Substitutions in a minibinder against an SIS domain-containing protein

The surface that the binder covers is formed by a helix near the target's N-terminus, a second helix much later in the chain, and the loops beside them. The target is an SIS domain-containing protein from Candidatus Coproplasma, and the sequence given may be one domain of it. The binder is a helical miniprotein of 69 residues.

Target sequence: MENKSKAESYIGFCLRARKITLGTGAVDCLKRGVCLIIVCSTGSQNCFSLAQKFARRHSCPLMVCHCGLGRAVNKPGCKIAAVTDFQLAKAIVGAADENFELYAGGIN

Starting binder: MSEEEENMFFEAAELYIDGKEEEFERLANEIKSSESIRLNFIKFLKEMISLVSAKKLLLHFEDILKLFQ

Backbone model:
Amino acid sequence: MENKSKAESYIGFCLRARKITLGTGAVDCLKRGVCLIIVCSTGSQNCFSLAQKFARRHSCPLMVCHCGLGRAVNKPGCKIAAVTDFQLAKAIVGAADENFELYAGGIN
Amino acid sequence: MSEEEENMFFEAAELYIDGKEEEFERLANEIKSSESIRLNFIKFLKEMISLVSAKKLLLHFEDILKLFQ
């Protein structure tokens, strides 16, 4: 039996339901329905800036994945993902832990 | 419901959805071995059904629920 973050399990459901978009280019093309942005902690500062931009554009939360986003989404090298299901996005946010940290975008 | 139980429940659901029948059946039998665990899994599945809007995934959770009720 393999232990993994609850958030990672919900991300797995997003993959199986085709409710997650992977990669900066594909995410940049999304016009609506983005409910959560996840960025890998190993991403560059430019990558992080893009993730913040995407989250602001879609008025949705931003999460930082510290356990390797590529592993979580089964796509090596993936640094940004967008969840496009509201309920699953809420579940992922609610399952925040040391490996999937909610970025405190509300501190102004 | 304990964190270990929740991890087991997520794994069981994933195994079913991925079509890993032998692995699923082994874990399902473990879940059924305790009435308390079985009832907690039923609760977990009902929560997933209320949470998920994706039709294909919802049907999977409903199918699993039938196996434990």
């Amino acid at each position: 039996m393999e232990n993994k973050s609850k958030a990672e399990s919900y991300i797995g459901f997003c993959l199986r339901a085709r409710k997650i978009t992977l990669g900066t280019g594909a995410v940049d093309c999304l016009k609506r329905g983005v409910c959560l942005i996840i960025v890998c902690s190993t991403g560059s500062q430019n990558c992080f800036s893009l993730a913040q931009k995407f989250a602001r554009r879609h008025s949705c939360p931003l999460m930082v994945c510290h356990c390797g986003l590529g592993r979580a989404v089964n796509k090596p090298g993936c640094k940004i993902a967008a969840v496009t299901d509201f309920q699953l996005a809420k579940a992922i946010v609610g399952a925040a832990d040391e490996n999937f940290e909610l970025y405190a975008g509300g501190i102004n | 419901m304990s964190e270990e139980e929740e991890n087991m429940f997520f794994e069981a659901a994933e195994l079913y959805i991925d079509g890993k029948e032998e692995e699923f059946e082994r874990l399902a039998n473990e879940i059924k071995s305790s009435e308390s665990i079985r009832l907690n899994f039923i609760k977990f599945l009902k929560e997933m059904i209320s949470l998920v809007s994706a039709k294909k995934l919802l049907l999977h959770f409903e199918d699993i629920l039938k196996l434990f009720q």

Nothing here is measured in a laboratory: the structures are predicted, and each effect is judged by the prediction model's score for the interface. At each step, a script makes one or more substitutions in the binder, and the variant is compared with the running best. At the outset this is the starting design, which the model cannot place on the target with confidence.

Step 1. N7Q and E14M, both in the binder's first helix, give a variant that is superior by the score. The binder now has a defined position, in which its Met14 lies against Ser9, Gly12, Phe13 and Arg16 of the target, while its Gln7 only grazes target Lys4. Glycine has no side chain and leaves room on the face of a helix, which a flexible, nonpolar methionine can plausibly fill while leaning on the neighbouring aromatic ring. This makes Met14 the likelier contributor, although the step does not separate the two substitutions. Both are carried forward.

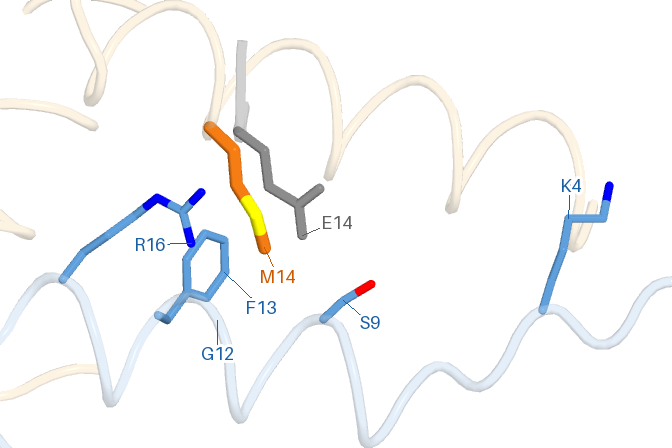
E14M near target Lys4, Ser9, Gly12, Phe13 and Arg16, with the old side chain in gray, the new one in orange and target residues in blue, as in all the close-ups. The close-ups each come from a single predicted structure, whose polar contacts are dashed; only those that persist from model to model count as bonds in the text.

Step 2. With I17M, further along the first helix, the design is superior to the running best. Ile17 rests on target Arg16 alone, whereas Met17 reaches both Arg16 and Phe13. The longer, unbranched side chain probably helps by extending the nonpolar cover over the target's aromatic ring. Elsewhere, binder Val52 no longer packs against target Leu88, but the balance is favorable and Met17 is kept.

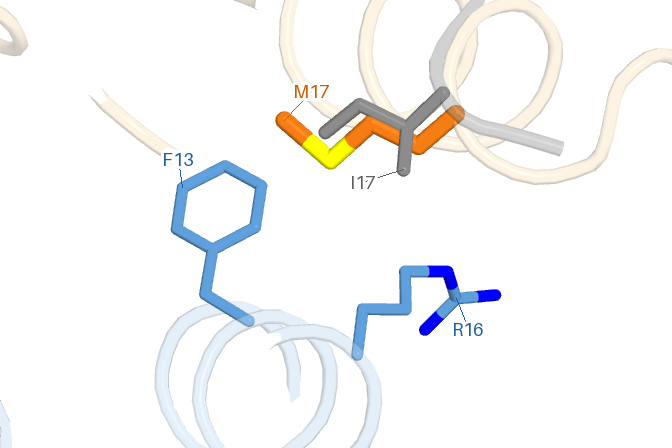
I17M beside target Phe13 and Arg16.

Step 3. M1P, at the binder's N-terminus, is far inferior by the score. Met1 makes no consistent contact with the target, yet with proline in its place the model finds no reliable arrangement for the complex. The contacts do not explain this result, and the running best is unchanged.

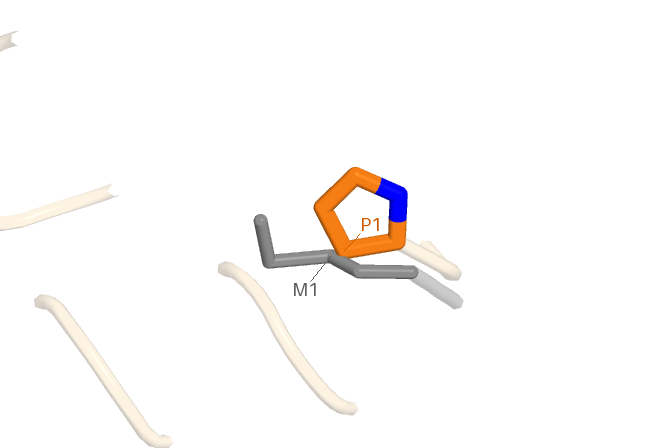
M1P, with no target residue close enough to be drawn.

Step 4. The pair Q7D and E11V, in the first helix, is inferior to the running best. In that design, binder Gln7 forms a hydrogen bond with the backbone of target Lys4, and Glu11 brushes target Met1. Neither Asp7 nor Val11 keeps a steady contact. Aspartate is shorter than glutamine and lacks its amide hydrogen-bond donor, which may account for the lost bond, but the cost cannot be divided between the two substitutions. Neither is kept.

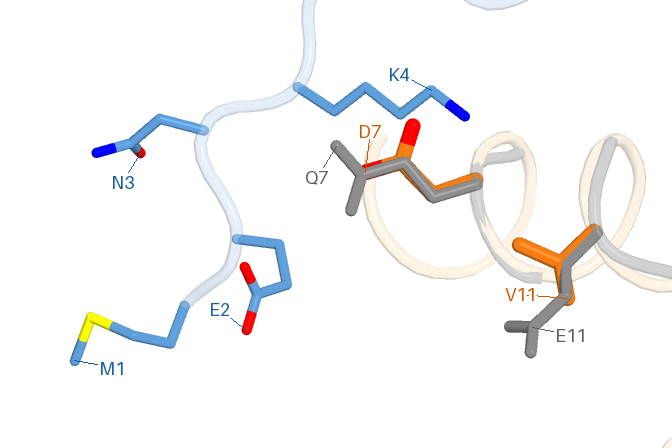
Q7D and E11V near target Met1, Glu2, Asn3 and Lys4.

Step 5. E62L, in the fourth helix, leaves the design far inferior by the score. Binder Glu62 has no lasting contact with the target, and the leucine variant cannot be placed with confidence. Exchanging a charged side chain for a hydrophobic one could affect the binder's own helical bundle, but the contacts offer no explanation. Glu62 stays.

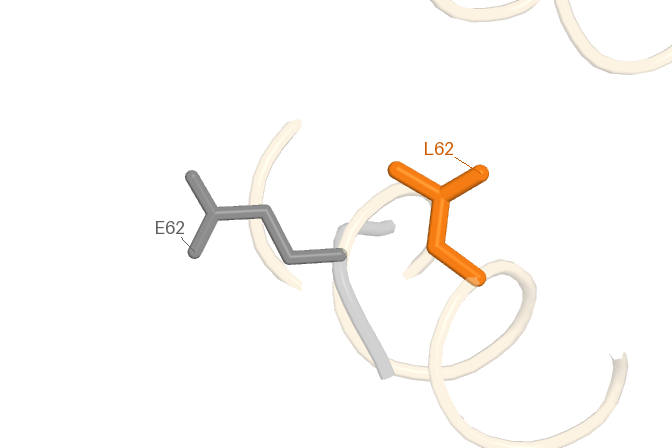
E62L, with the variant laid onto the earlier design's pose and no target residue close enough to be drawn.

Step 6. Together, A13K and D18E in the first helix are far inferior to the running best. Before the change, binder Ala13 sits against target Phe13, and binder Asp18 forms a salt bridge with target Arg16. Afterwards, the binder's position is uncertain. A long, charged lysine seems poorly suited to a spot where a methyl group meets an aromatic ring, while glutamate preserves the charge of Asp18 but alters its reach. Either could be responsible, and both are discarded.

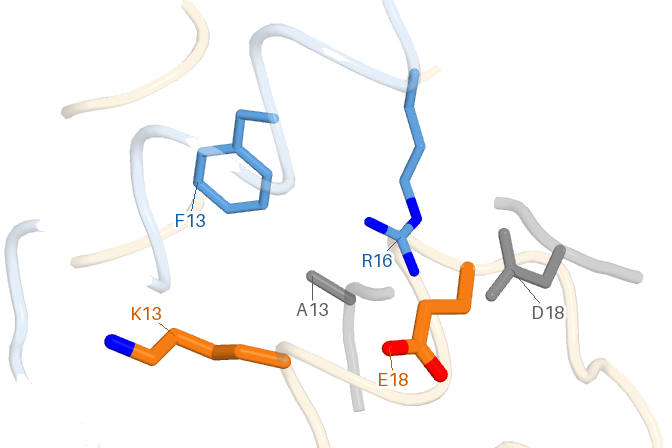
D18E and A13K near target Phe13 and Arg16, with the variant laid onto the earlier design's pose.

Step 7. The combination of F10L, M14E and L57V is far inferior by the score. All three alter nonpolar side chains that meet target Phe13. Binder Phe10 also covers target Lys6, Ser9 and Tyr10; Met14 covers Ser9, Gly12 and Arg16; and Leu57, from the fourth helix, touches Ala17 and Leu88. With two of these side chains made smaller and the third charged, no dependable pose remains. Thinning the hydrophobic cluster from several sides is a reasonable explanation, though no single substitution can be blamed. The variant is dropped.

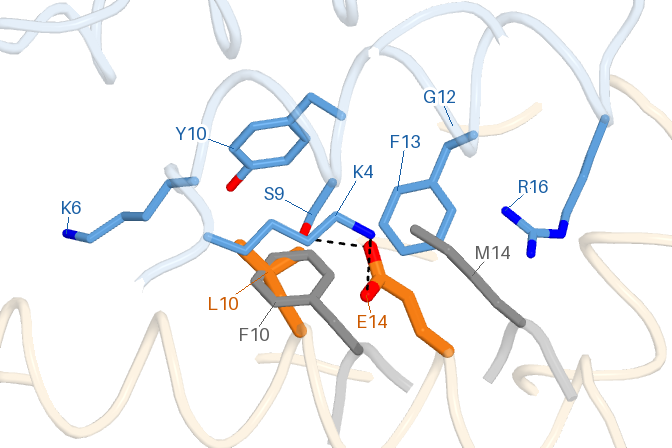
F10L and M14E against target Lys4, Lys6, Ser9, Tyr10, Gly12, Phe13 and Arg16.

Step 8. M14D, K56R and L58K yield a design far inferior to the running best. The model no longer settles on a placement. In the running best, binder Met14 fills the space by target Gly12 and Phe13, Lys56 forms a hydrogen bond with the backbone of target Arg16, and Leu58 makes no regular target contact. A short, charged aspartate is unlikely to reproduce the packing of methionine, but the two substitutions in the fourth helix may also contribute. None is retained.

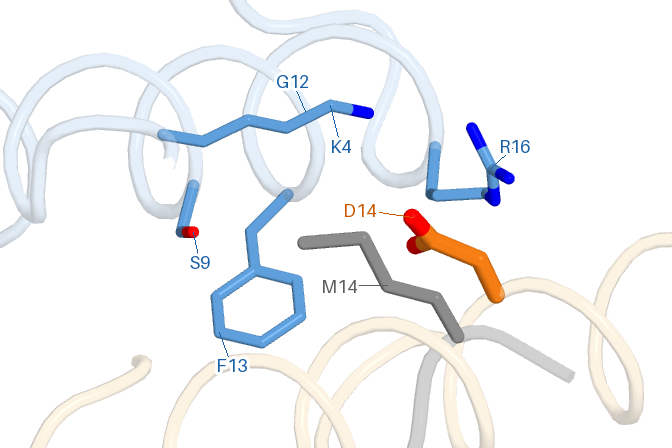
M14D near target Lys4, Ser9, Gly12, Phe13 and Arg16.

Step 9. By the score, Q7E, S53G and K56E together are inferior. Three hydrogen bonds disappear: from binder Gln7 to the backbone of target Lys4, from Ser53 to target Asp85, and from Lys56 to the backbone of target Arg16. Glu7 only skims target Asn3 and Lys4, Gly53 has no persistent contact, and Glu56 just reaches target Ala17. Glycine removes a hydroxyl well suited to pairing with aspartate and may loosen the loop that carries it. The three bonds need not matter equally, and the running best stands.

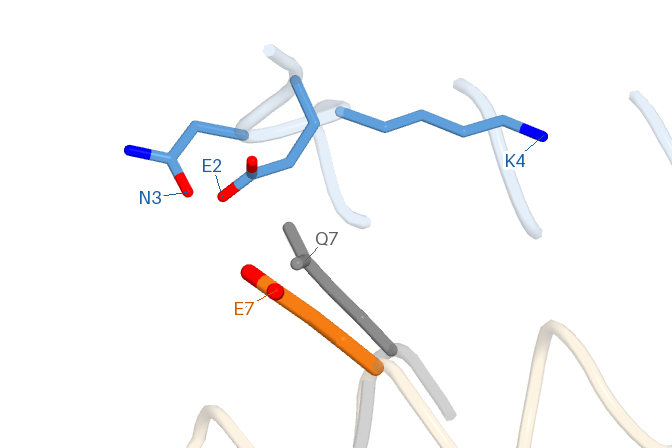
Q7E near target Glu2, Asn3 and Lys4.

Step 10. K56T, made alone, is superior by the score. Binder Lys56 gives up its hydrogen bond to the backbone of target Arg16, and Thr56 makes only a glancing contact with target Ala17. The bond is therefore dispensable, and the contacts do not account for the gain. One possibility is that a small, neutral side chain sits more comfortably than a long, positive one near the target's Arg16 and Lys19. Thr56 joins the running best.

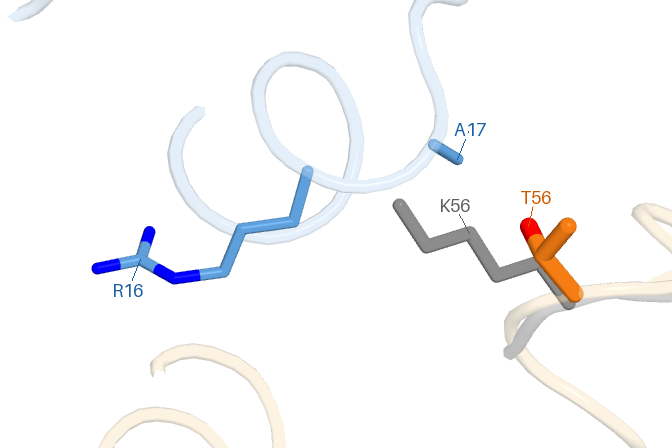
K56T beside target Arg16 and Ala17.

Step 11. S50K in the third helix, combined with E62L in the fourth, is far inferior to the running best. Neither position contacts the target consistently before or after the change, so the interface gives no direct explanation. E62L is also costly on its own in step 5, which makes it the stronger suspect without clearing Lys50. Both are rejected.

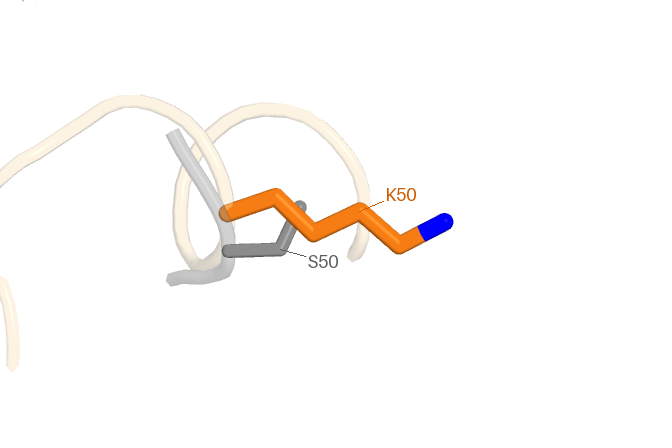
S50K, with no target residue close enough to be drawn.

Step 12. The variant carrying M14R and A54G is far inferior by the score. Binder Met14 packs on the target's N-terminal helix, and Ala54, in the loop before the fourth helix, lightly touches target Ala17, Lys19 and Asp85. After substitution, the predicted placement is unreliable. Arginine would bring a bulky positive group close to target Lys4 and Arg16, and glycine may make the loop more flexible. Their effects are not separated, and neither is carried forward.

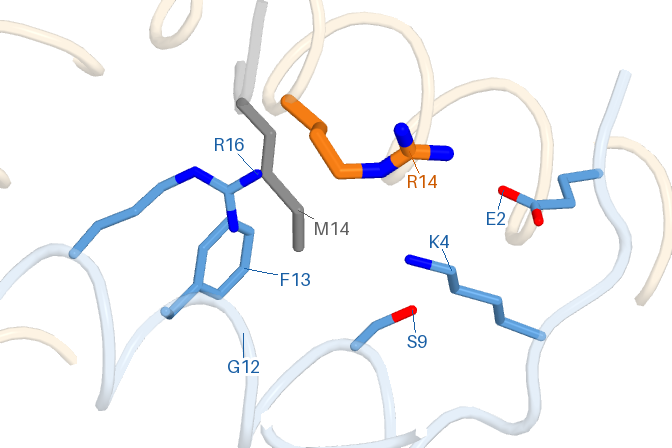
M14R near target Glu2, Lys4, Ser9, Gly12, Phe13 and Arg16.

Step 13. V52T, in the same binder loop, proves inferior to the running best. Val52 makes marginal contact with target Leu88, whereas Thr52 makes an equally faint one with Gln87. The two side chains have nearly the same shape, but threonine has a hydroxyl in place of a methyl group. This suggests a preference for a nonpolar group beside the leucine, although such light contacts are weak evidence. Val52 is retained.

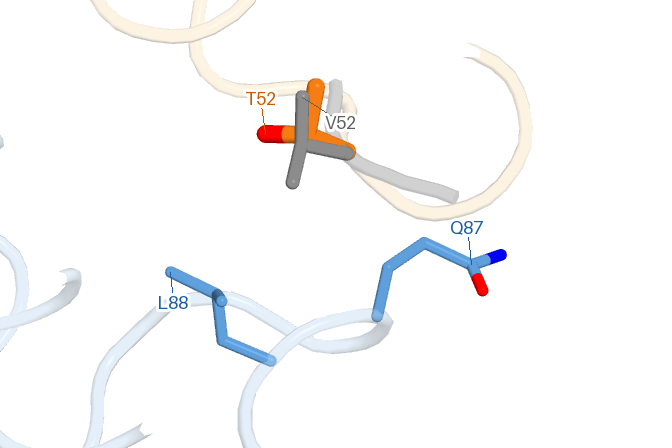
V52T beside target Gln87 and Leu88.

Step 14. M1P, S50N and L67R in combination are superior by the score. These positions lie at the binder's N-terminus, in its third helix and near the end of its fourth, and none has a stable target contact in either design. The contacts thus leave the gain unexplained, and no one substitution can be credited. Pro1, which fares very poorly in step 3, is tolerated here, so its effect appears to depend on the rest of the sequence. All three are carried forward.

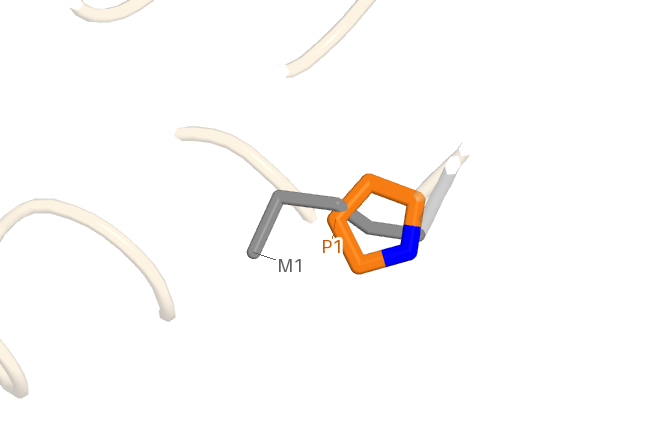
M1P, with no target residue near enough to be shown.

Step 15. M14E with A54D is inferior by the score. Binder Glu14 forms a salt bridge with target Lys4 and a hydrogen bond with Ser9, and it still lies against Arg16, but it lacks the packing of methionine on Gly12 and Phe13. Asp54 presses on target Ala17, which Ala54 only brushes. Elsewhere, binder Leu51 gains contact with target Gln87, and binder Ala13 loses target Phe13. The new polar interactions apparently do not make up for the reduced cover of the aromatic ring, though Asp54 may share the cost. The pair is set aside.

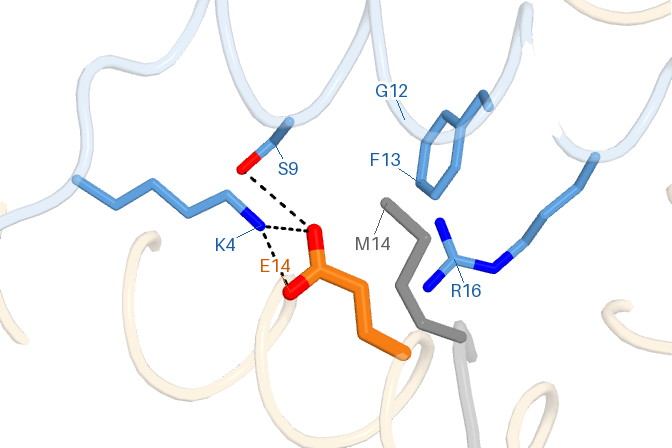
M14E against target Lys4, Ser9, Gly12, Phe13 and Arg16.

Step 16. Introducing E6Q, A54E and F61Y makes the design far inferior to the running best. The binder adopts a different pose. Originally, its Glu6 packs against target Lys6 and forms a salt bridge with it, Ala54 lies at the edge of the interface, and Phe61 rests on target Phe13. In the variant, Gln6 lies on target Phe86, while Glu54 and Tyr61 graze target Ala96 and Val93, respectively. These contacts reflect the movement of the whole binder and say little about local fit. Loss of the charge pair, an added hydroxyl beside Phe13 or the new charge in the loop could each contribute. None is kept.

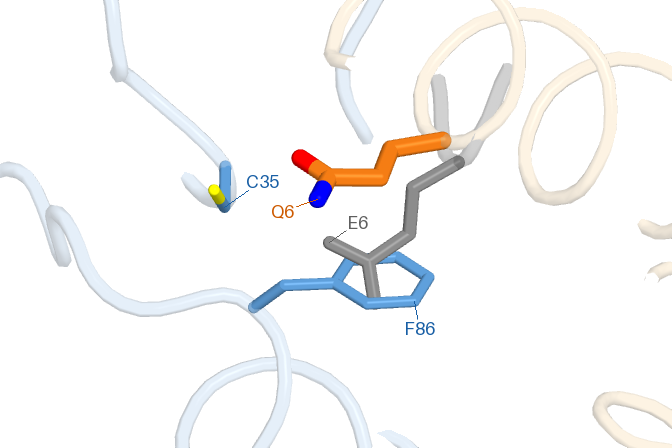
E6Q with target Cys35 and Phe86, with the old binder laid onto the new pose.

Step 17. On its own, M14E is inferior by the score. Binder Glu14 again pairs with target Lys4, hydrogen-bonds to Ser9 and rests on Arg16. Once more, position 14 loses target Gly12 and Phe13, and binder Ala13 also loses its contact with Phe13. This isolates the substitution and shows that Asp54 is not needed for a decline like that in step 15. Nonpolar packing here seems to be worth more than a salt bridge and a hydrogen bond together, and Met14 remains.

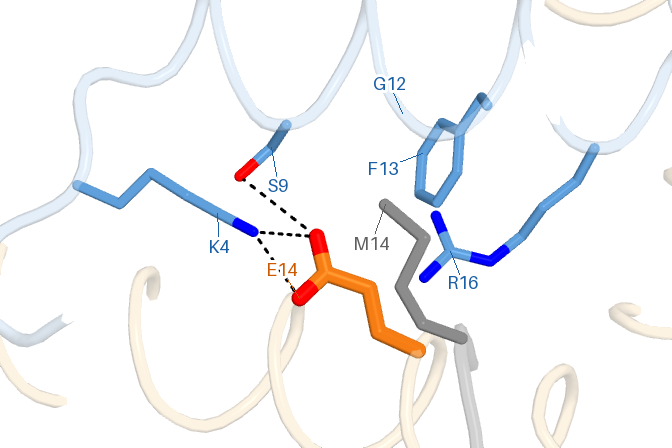
M14E with target Lys4, Ser9, Gly12, Phe13 and Arg16.

Step 18. The single substitution E6A, in the first helix, is far inferior to the running best. Binder Glu6 both lies along target Lys6 and pairs with its charge, whereas Ala6 keeps no steady target contact. Binder Gln7 gains packing on target Asn3, which evidently does not compensate. Glutamate probably anchors this end of the helix through both its length and its charge, an interpretation consistent with the displaced binder in step 16. Glu6 is kept.

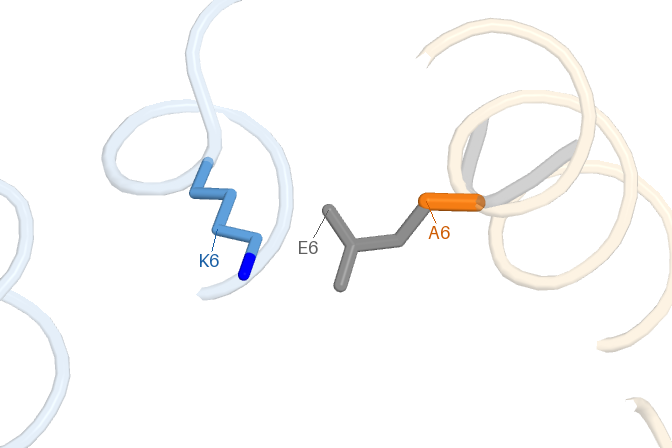
E6A beside target Lys6.

The best design overall is that of step 14, which carries M1P, N7Q, E14M, I17M, S50N, K56T and L67R. It is far superior to the starting design by the score, and its interface is predicted with confidence.

Final binder: PSEEEEQMFFEAAMLYMDGKEEEFERLANEIKSSESIRLNFIKFLKEMINLVSAKTLLLHFEDILKRFQ

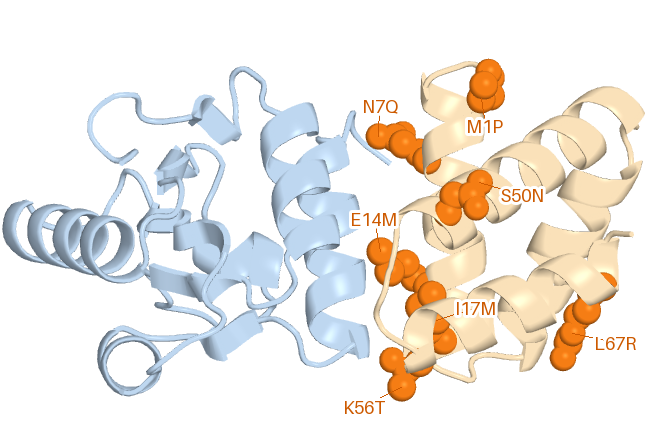
The final complex, with the target in pale blue, the binder in pale orange and side chains that differ from the start as orange spheres.

For this target, the predictions favor a nonpolar cluster around its Phe13, supplied by binder Phe10, Ala13, Met14, Met17, Leu57 and Phe61. Methionine is preferred to glutamate at position 14, over target Gly12, and to isoleucine at position 17. The aromatic residues at 10 and 61, the small one at 13 and the leucine at 57 are changed only in combinations, so their individual requirements are less certain. Binder Met48 and Leu51 extend the cluster onto target Tyr10, with Leu51 also reaching Ala91, but neither is varied.

Around this core, the modelled interface favors acidic side chains facing the target's basic ones: binder Glu6 for target Lys6, which has the clearest support, and Asp18 for Arg16. Binder Ser53 offers a hydroxyl to target Asp85, while the score prefers valine to threonine at position 52 and threonine to lysine at 56. The predictions argue against a charge at position 14, removal of the glutamate at position 6, loss of nonpolar bulk around target Phe13, and leucine at position 62, even though that position lies outside the interface.